A lysine stands out from one helix of our target, a bacterial DNA-binding transcriptional regulator of the FrmR family, with an aspartate beside it and leucines and methionines beyond. An 89-residue minibinder lies along this surface. Every structure and binding outcome here is computed, not measured.

Target sequence: MTTRGYTATKAQLTTRLRRIEGQVRGIEKMVEEDRYCIDILTQIGAIQAALDKVGLGLLDGHARHCMREGAADGRSDEMTEEMMGAVGRLLRRG

Starting binder: GLPPLSPEGLADFLSEFTAFTDEIPDDQAGNLTEAQQARVDYYLGRLVEFIDFFAANPDDPDNRLAKADAEAYKAIALRHFGIDPDRLR

Folding the sequences together gives this model.
Amino acid sequence: MTTRGYTATKAQLTTRLRRIEGQVRGIEKMVEEDRYCIDILTQIGAIQAALDKVGLGLLDGHARHCMREGAADGRSDEMTEEMMGAVGRLLRRG
Amino acid sequence: GLPPLSPEGLADFLSEFTAFTDEIPDDQAGNLTEAQQARVDYYLGRLVEFIDFFAANPDDPDNRLAKADAEAYKAIALRHFGIDPDRLR
């Protein structure tokens, strides 16, 4: 790997979220300007892709955090169930 | 592959997959080139190997947690790249 691919830091996640915030404001402006709906849908797709990357970064960081905390008896199963539930809810909103 | 089949290897592998995904512009995620698609297929196939290993070794609670992380990651990655989950089983 020629560059560091580690993205599970708070700073990197915050930077992505700020970019997403700007993208949402851009869509608001496009609506105010009566822009063609296909152009707006394309931007919505880009925002969804950006949010997917936030989710992947969170799971990348969660994998490392859980390794450090170890698998306390019973807690690993509870954390597993909580994560699968949260991810299931996230995916059904699509 | 290079990262070993273990929870530690999964963490390293996910960092590599995340870094690759970050290189792809957000508006291209559903329109990959053939070369990009081959790389995504490689990463997804490797991720399935991790999941299968953890499923075969469930007595270790670290493996059960790692399996859940890998499955969650796979589900979001499939949505991100617009890939039919049935192609990976």

Each candidate adds binder mutations to the best design so far and is compared with it. Mutations are dropped unless we say they stay.

Problem: Do P7H and T18Y, in helix 1, improve the fit to the target?

Solution: Yes, predicted binding improves, and both stay. Position 7 only grazes the target's M67 either way. T18 hardly reached the target, whereas Y18 lies against its L56, G57 and D60 and hydrogen-bonds to R16. Filling that space probably explains the gain.

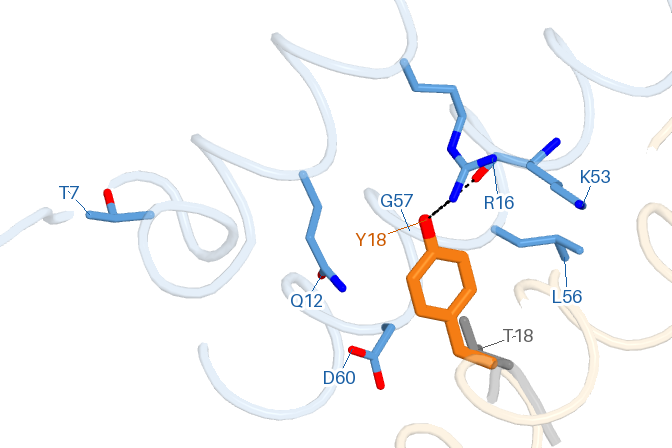
T18Y near the target's R16, L56, G57 and D60, with the old side chain gray, the new one orange and target residues blue. Dashes in these pictures mark polar contacts in a single prediction; only those that persist from model to model count as bonds in the text.

Problem: Would we prefer a candidate with L14N in helix 1 and H80N in helix 3?

Solution: No, the best design so far is predicted to bind better. H80 nestles against the target's A49, D52 and K53, but the smaller asparagine reaches only D52. Position 14 also loses a faint touch on the target's A63, so either mutation could contribute.

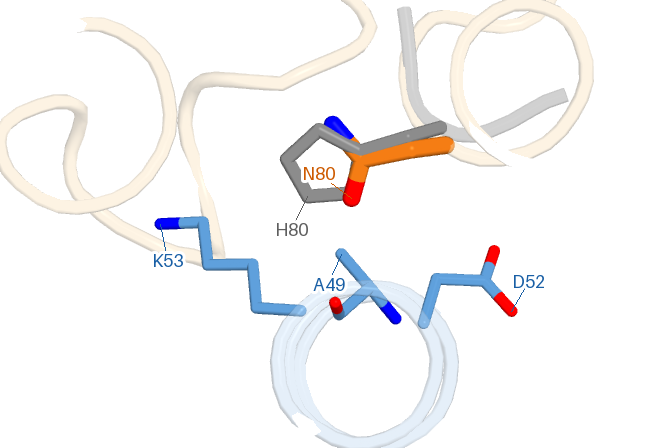
H80N beside the target's A49, D52 and K53.

Problem: With R64V and Y73L in helix 3, does binding match, exceed or fall short of the best design so far?

Solution: It falls far short in the prediction. The binder's R64 paired with the target's D77, and Y73 covered the target's L56 and L59. Losing both a charge and a ring may be too much, but the model cannot place this candidate reliably enough to tell.

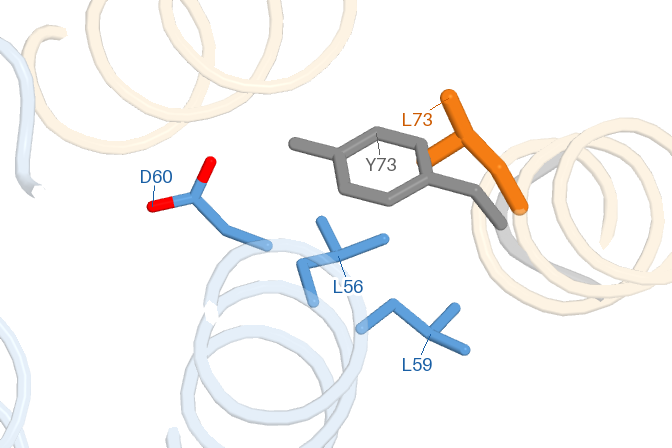
Y73L with the target's L56, L59 and D60.

Problem: Before we order D22R in helix 1 with R64K in helix 3, do they hurt binding?

Solution: Yes, predicted binding suffers. K64 preserves the salt bridge to the target's D77. R22, however, gives up the aspartate's bridge to the target's R16 and brings positive charge near R16 and K53, making it the likelier cause.

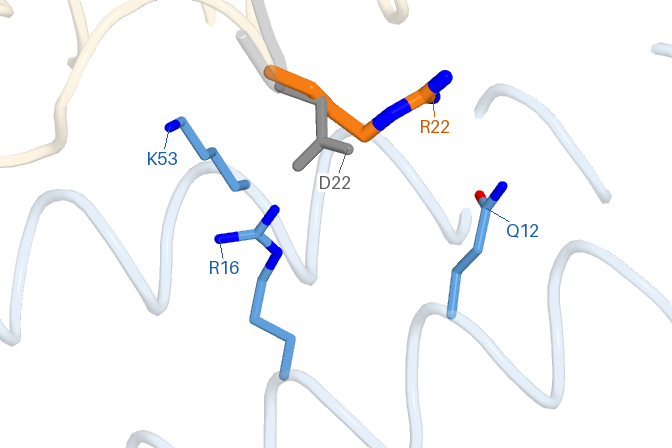
D22R near the target's Q12, R16 and K53.

Problem: Do H7P in helix 1 and D69A in helix 3 improve complementarity?

Solution: No, modelled binding is about the same. Position 7 remains marginal. A69 still touches the target's M83 but loses A63 and the hydrogen bond to H62, suggesting that the aspartate adds little overall.

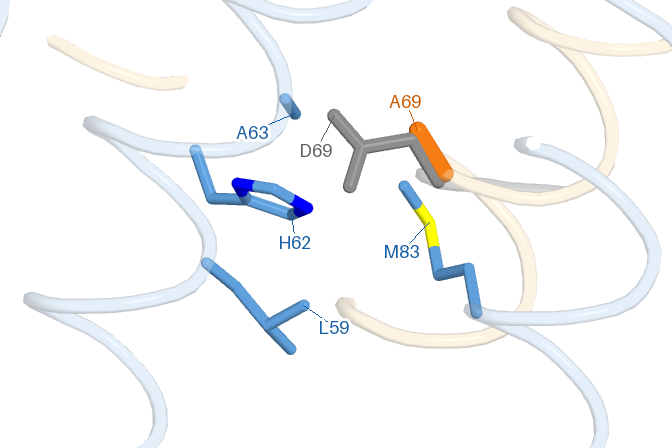
D69A among the target's H62, A63 and M83.

Problem: Is a candidate with Y18E in helix 1 and A72M in helix 3 preferable?

Solution: No, it is predicted to bind worse. E18 gains a salt bridge to the target's R16, but gives up the ring's packing and approaches the like-charged D60, which loses its hydrogen bonds to the binder's S15. M72 keeps the target's V87 but loses L59.

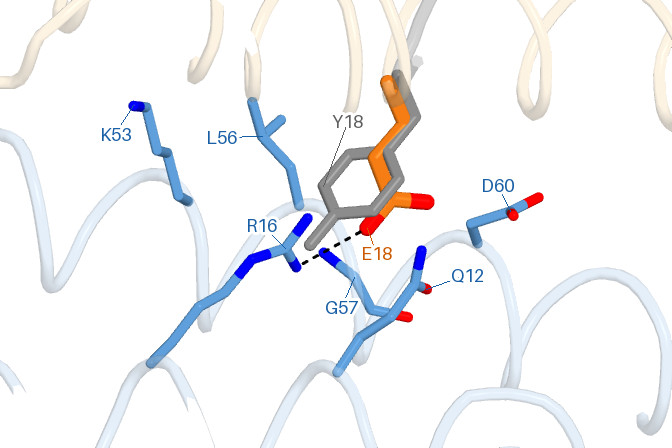
Y18E near the target's R16, G57 and D60.

Problem: Where do D62E and L65E, in helix 3, leave binding?

Solution: It falls short in the model. L65 sat among the target's C66, S76, M79 and T80, while E65 merely hydrogen-bonds to S76, a bond that position 62 loses. A charge probably suits this sulfur-rich, greasy patch poorly.

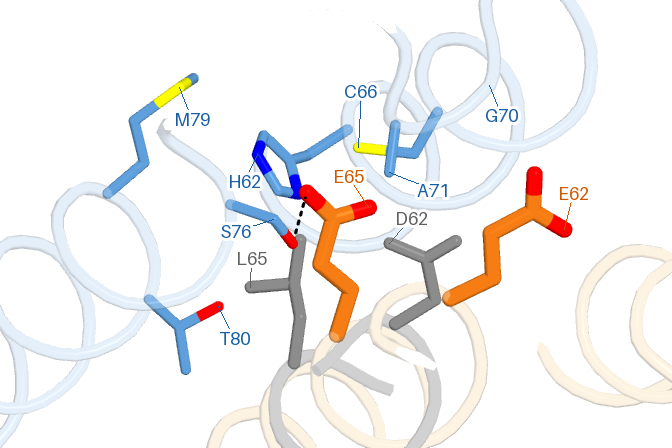
L65E and D62E near the target's C66, S76, M79 and T80.

Problem: Would A68L and A72V, in helix 3, harm binding?

Solution: Yes, the prediction worsens. L68 meets the target's T80 and M84, and V72 its L59 and V87, just as the alanines did. The extra bulk finds no new partners and may hold the helices apart.

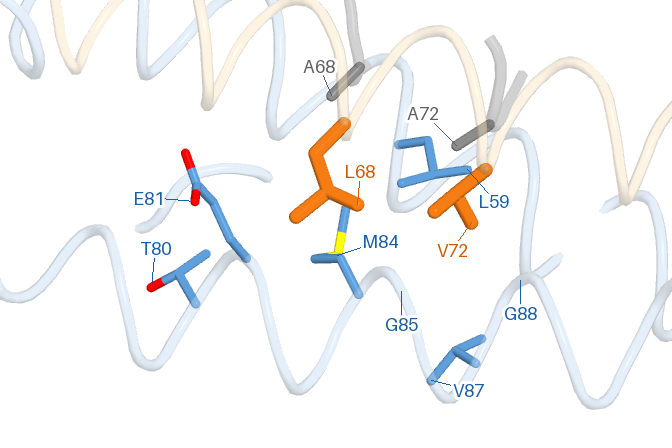
A68L and A72V facing the target's L59, T80, M84 and V87.

Problem: Do T21I in helix 1 and Y73F in helix 3 make a better interface?

Solution: Yes, predicted binding improves greatly, and both stay. I21 adds the target's L56 to its packing on K53, while F73 still covers L56 and L59. Each sheds a hydroxyl, plausibly making the seal around L56 more hydrophobic, though we cannot divide the credit. The binder's D12 also gains a salt bridge to the target's R68.

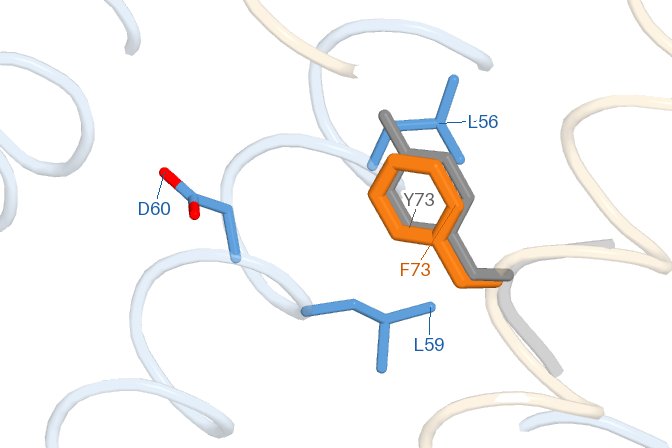
Y73F against the target's L56, L59 and D60.

Problem: Should we favor L14I in helix 1 with I24G in the following loop?

Solution: No, the best design so far is far stronger in the prediction. I14 rests on the target's D60, and G24 keeps the backbone hydrogen bond to its K53. These contacts hardly explain the loss. Glycine may loosen the loop, and the binder's D12 switches from the target's R68 to R64, hinting at a shifted helix.

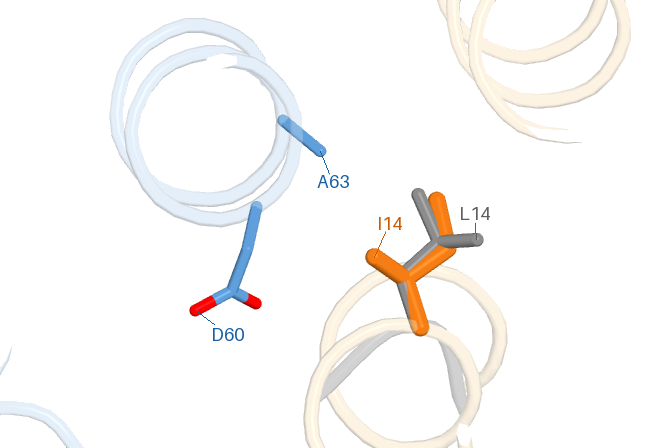
L14I near the target's D60 and A63.

Problem: With D12E and I21D in helix 1, is binding retained, raised or lowered?

Solution: Predicted binding drops sharply, and no dependable arrangement emerges. E12 keeps the charge that paired with the target's R68. D21 puts a charge where isoleucine covered the target's L56 and K53, so it is the stronger suspect.

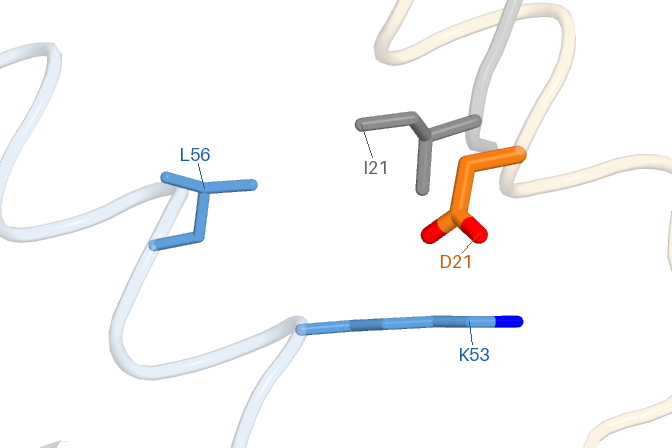
I21D beside the target's K53 and L56.

Problem: Is there a cost to E8D in helix 1 with I76K in helix 3?

Solution: Yes, a large predicted one, with the binder's placement left uncertain. E8 only brushed the target's M67 and R68, while I76 pressed against its D52 and L56. Lysine might pair with D52, but burying its charge beside a leucine is probably expensive.

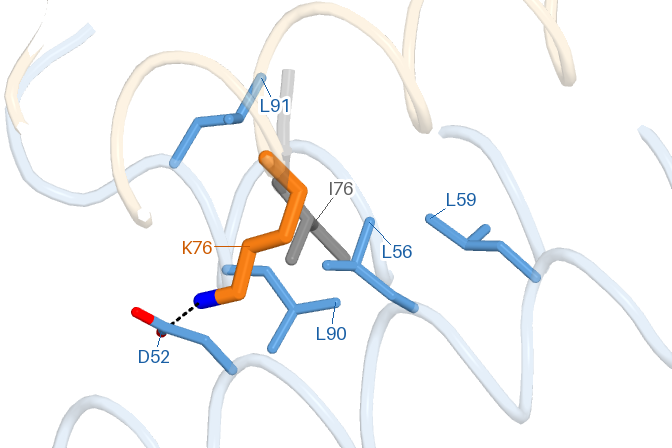
I76K near the target's D52 and L56.

Problem: Do Y18T in helix 1 and F73Y in helix 3 improve the fit?

Solution: No, modelled binding is far worse. T18 loses the ring's broad contact with the target's L56, G57 and D60. Y73 meets the same target leucines as phenylalanine but brings back a hydroxyl. Either reversal, or both, could matter.

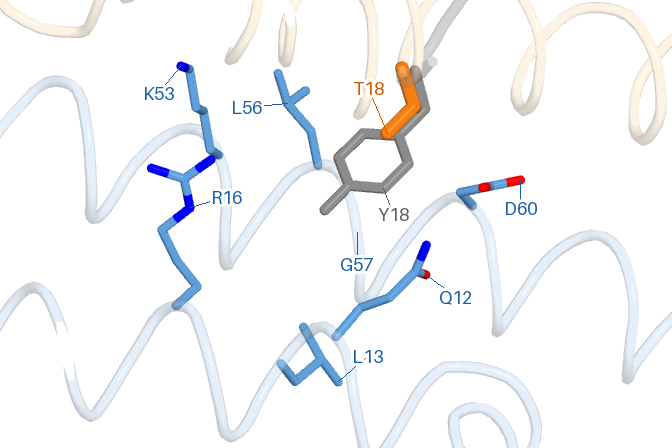
Y18T near the target's K53, L56, G57 and D60.

Problem: Would L65T and R79I, in helix 3, be the better choice?

Solution: No, they are predicted to bind far worse. Of the target patch that leucine filled, T65 reaches only C66. I79 still touches the target's L91 but cannot replace arginine's salt bridge to D52 or its hydrogen bond to the L90 backbone.

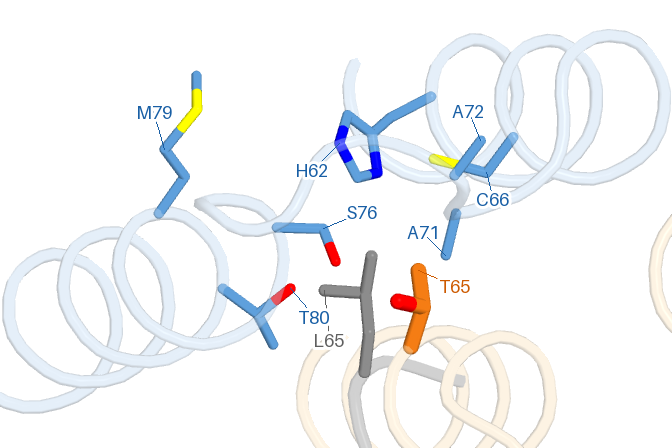
L65T near the target's C66, S76, M79 and T80.

Problem: How does binding compare with E8D in helix 1 and A77P in helix 3?

Solution: It falls far short in the model. D8 has no lasting contact with the target. P77 packs against the target's L56, but proline breaks a helix's backbone hydrogen bonding and may distort the binder. E8D has now appeared in both of the losing pairs that tested it, so it is not cleared either.

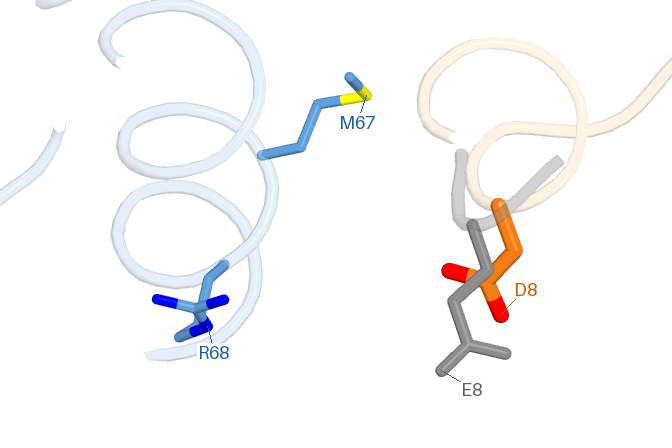
E8D near the target's M67 and R68.

Problem: Before we order D69L and A72S, in helix 3, do they hurt binding?

Solution: No, they are predicted to help, and both stay. In the best design so far, D69 touches only the target's M67, whereas L69 fits among its H62, A63, M67 and M83. S72 keeps only the target's V87, losing L59 and M83. Since alanine at 69 brought no gain, filling this hollow is the likely benefit.

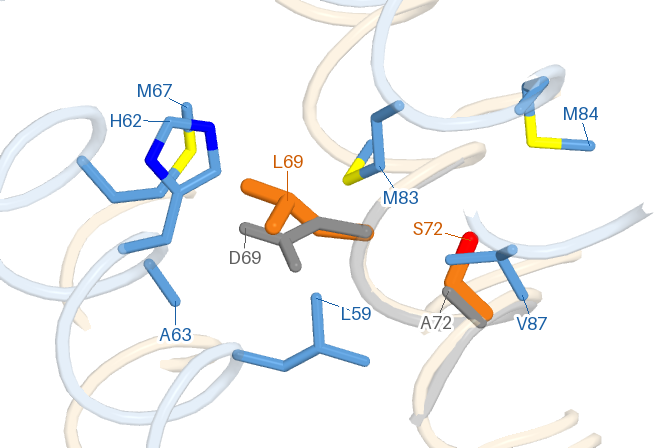
D69L and A72S among the target's H62, A63, M67, M83 and V87.

Problem: Do D27T in the loop and L65M in helix 3 improve complementarity?

Solution: No, predicted binding worsens. T27 gains just a glancing touch on the target's A46. M65 keeps the target's S76, M79 and T80 but loses C66 and M67, so leucine's branched shape seems to fit better.

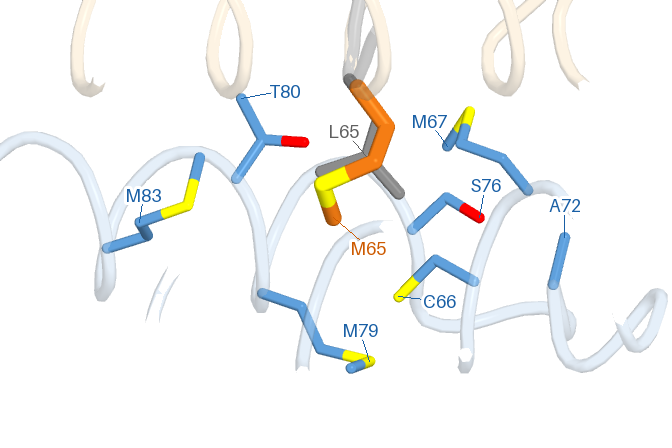
L65M near the target's C66, M67, S76, M79 and T80.

The best design overall carries P7H, T18Y, T21I, D69L, A72S and Y73F. Its interface is modelled with confidence, and it is predicted to bind far better than the start.

Final binder: GLPPLSHEGLADFLSEFYAFIDEIPDDQAGNLTEAQQARVDYYLGRLVEFIDFFAANPDDPDNRLAKALAESFKAIALRHFGIDPDRLR

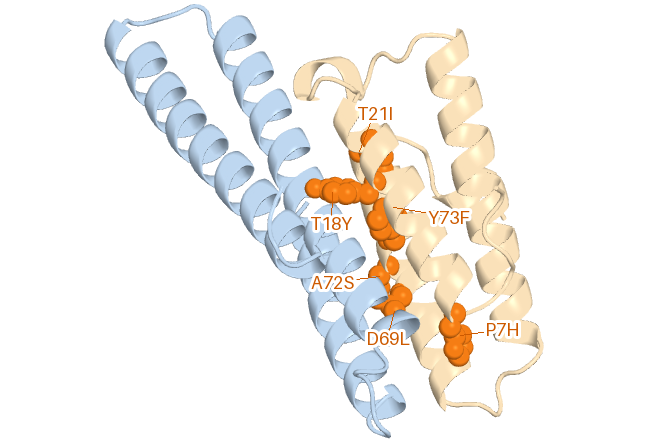
The final complex, with the target pale blue, the binder pale orange and side chains that differ from the start as orange spheres.

What does this target want? Mutations came in pairs, so individual preferences are inferences. The predictions favor hydrophobic cover around the target's L56 and L59, from the binder's Y18, I21, F73 and I76. They also favor leucines at binder positions 65 and 69, against the target's C66, M67, M79 and M83, with small residues at 68 and 72.

Around that core, they favor matched charges: binder D22 with target R16, D26 with the lysine K53, D12 with R68, R64 with D77, and R79 with D52. The binder's H80 fits against the target's A49, D52 and K53.

They argue against charges at binder positions 18, 21, 65 and 76, a positive residue at 22, extra bulk at 68 and 72, glycine at 24 and proline within helix 3.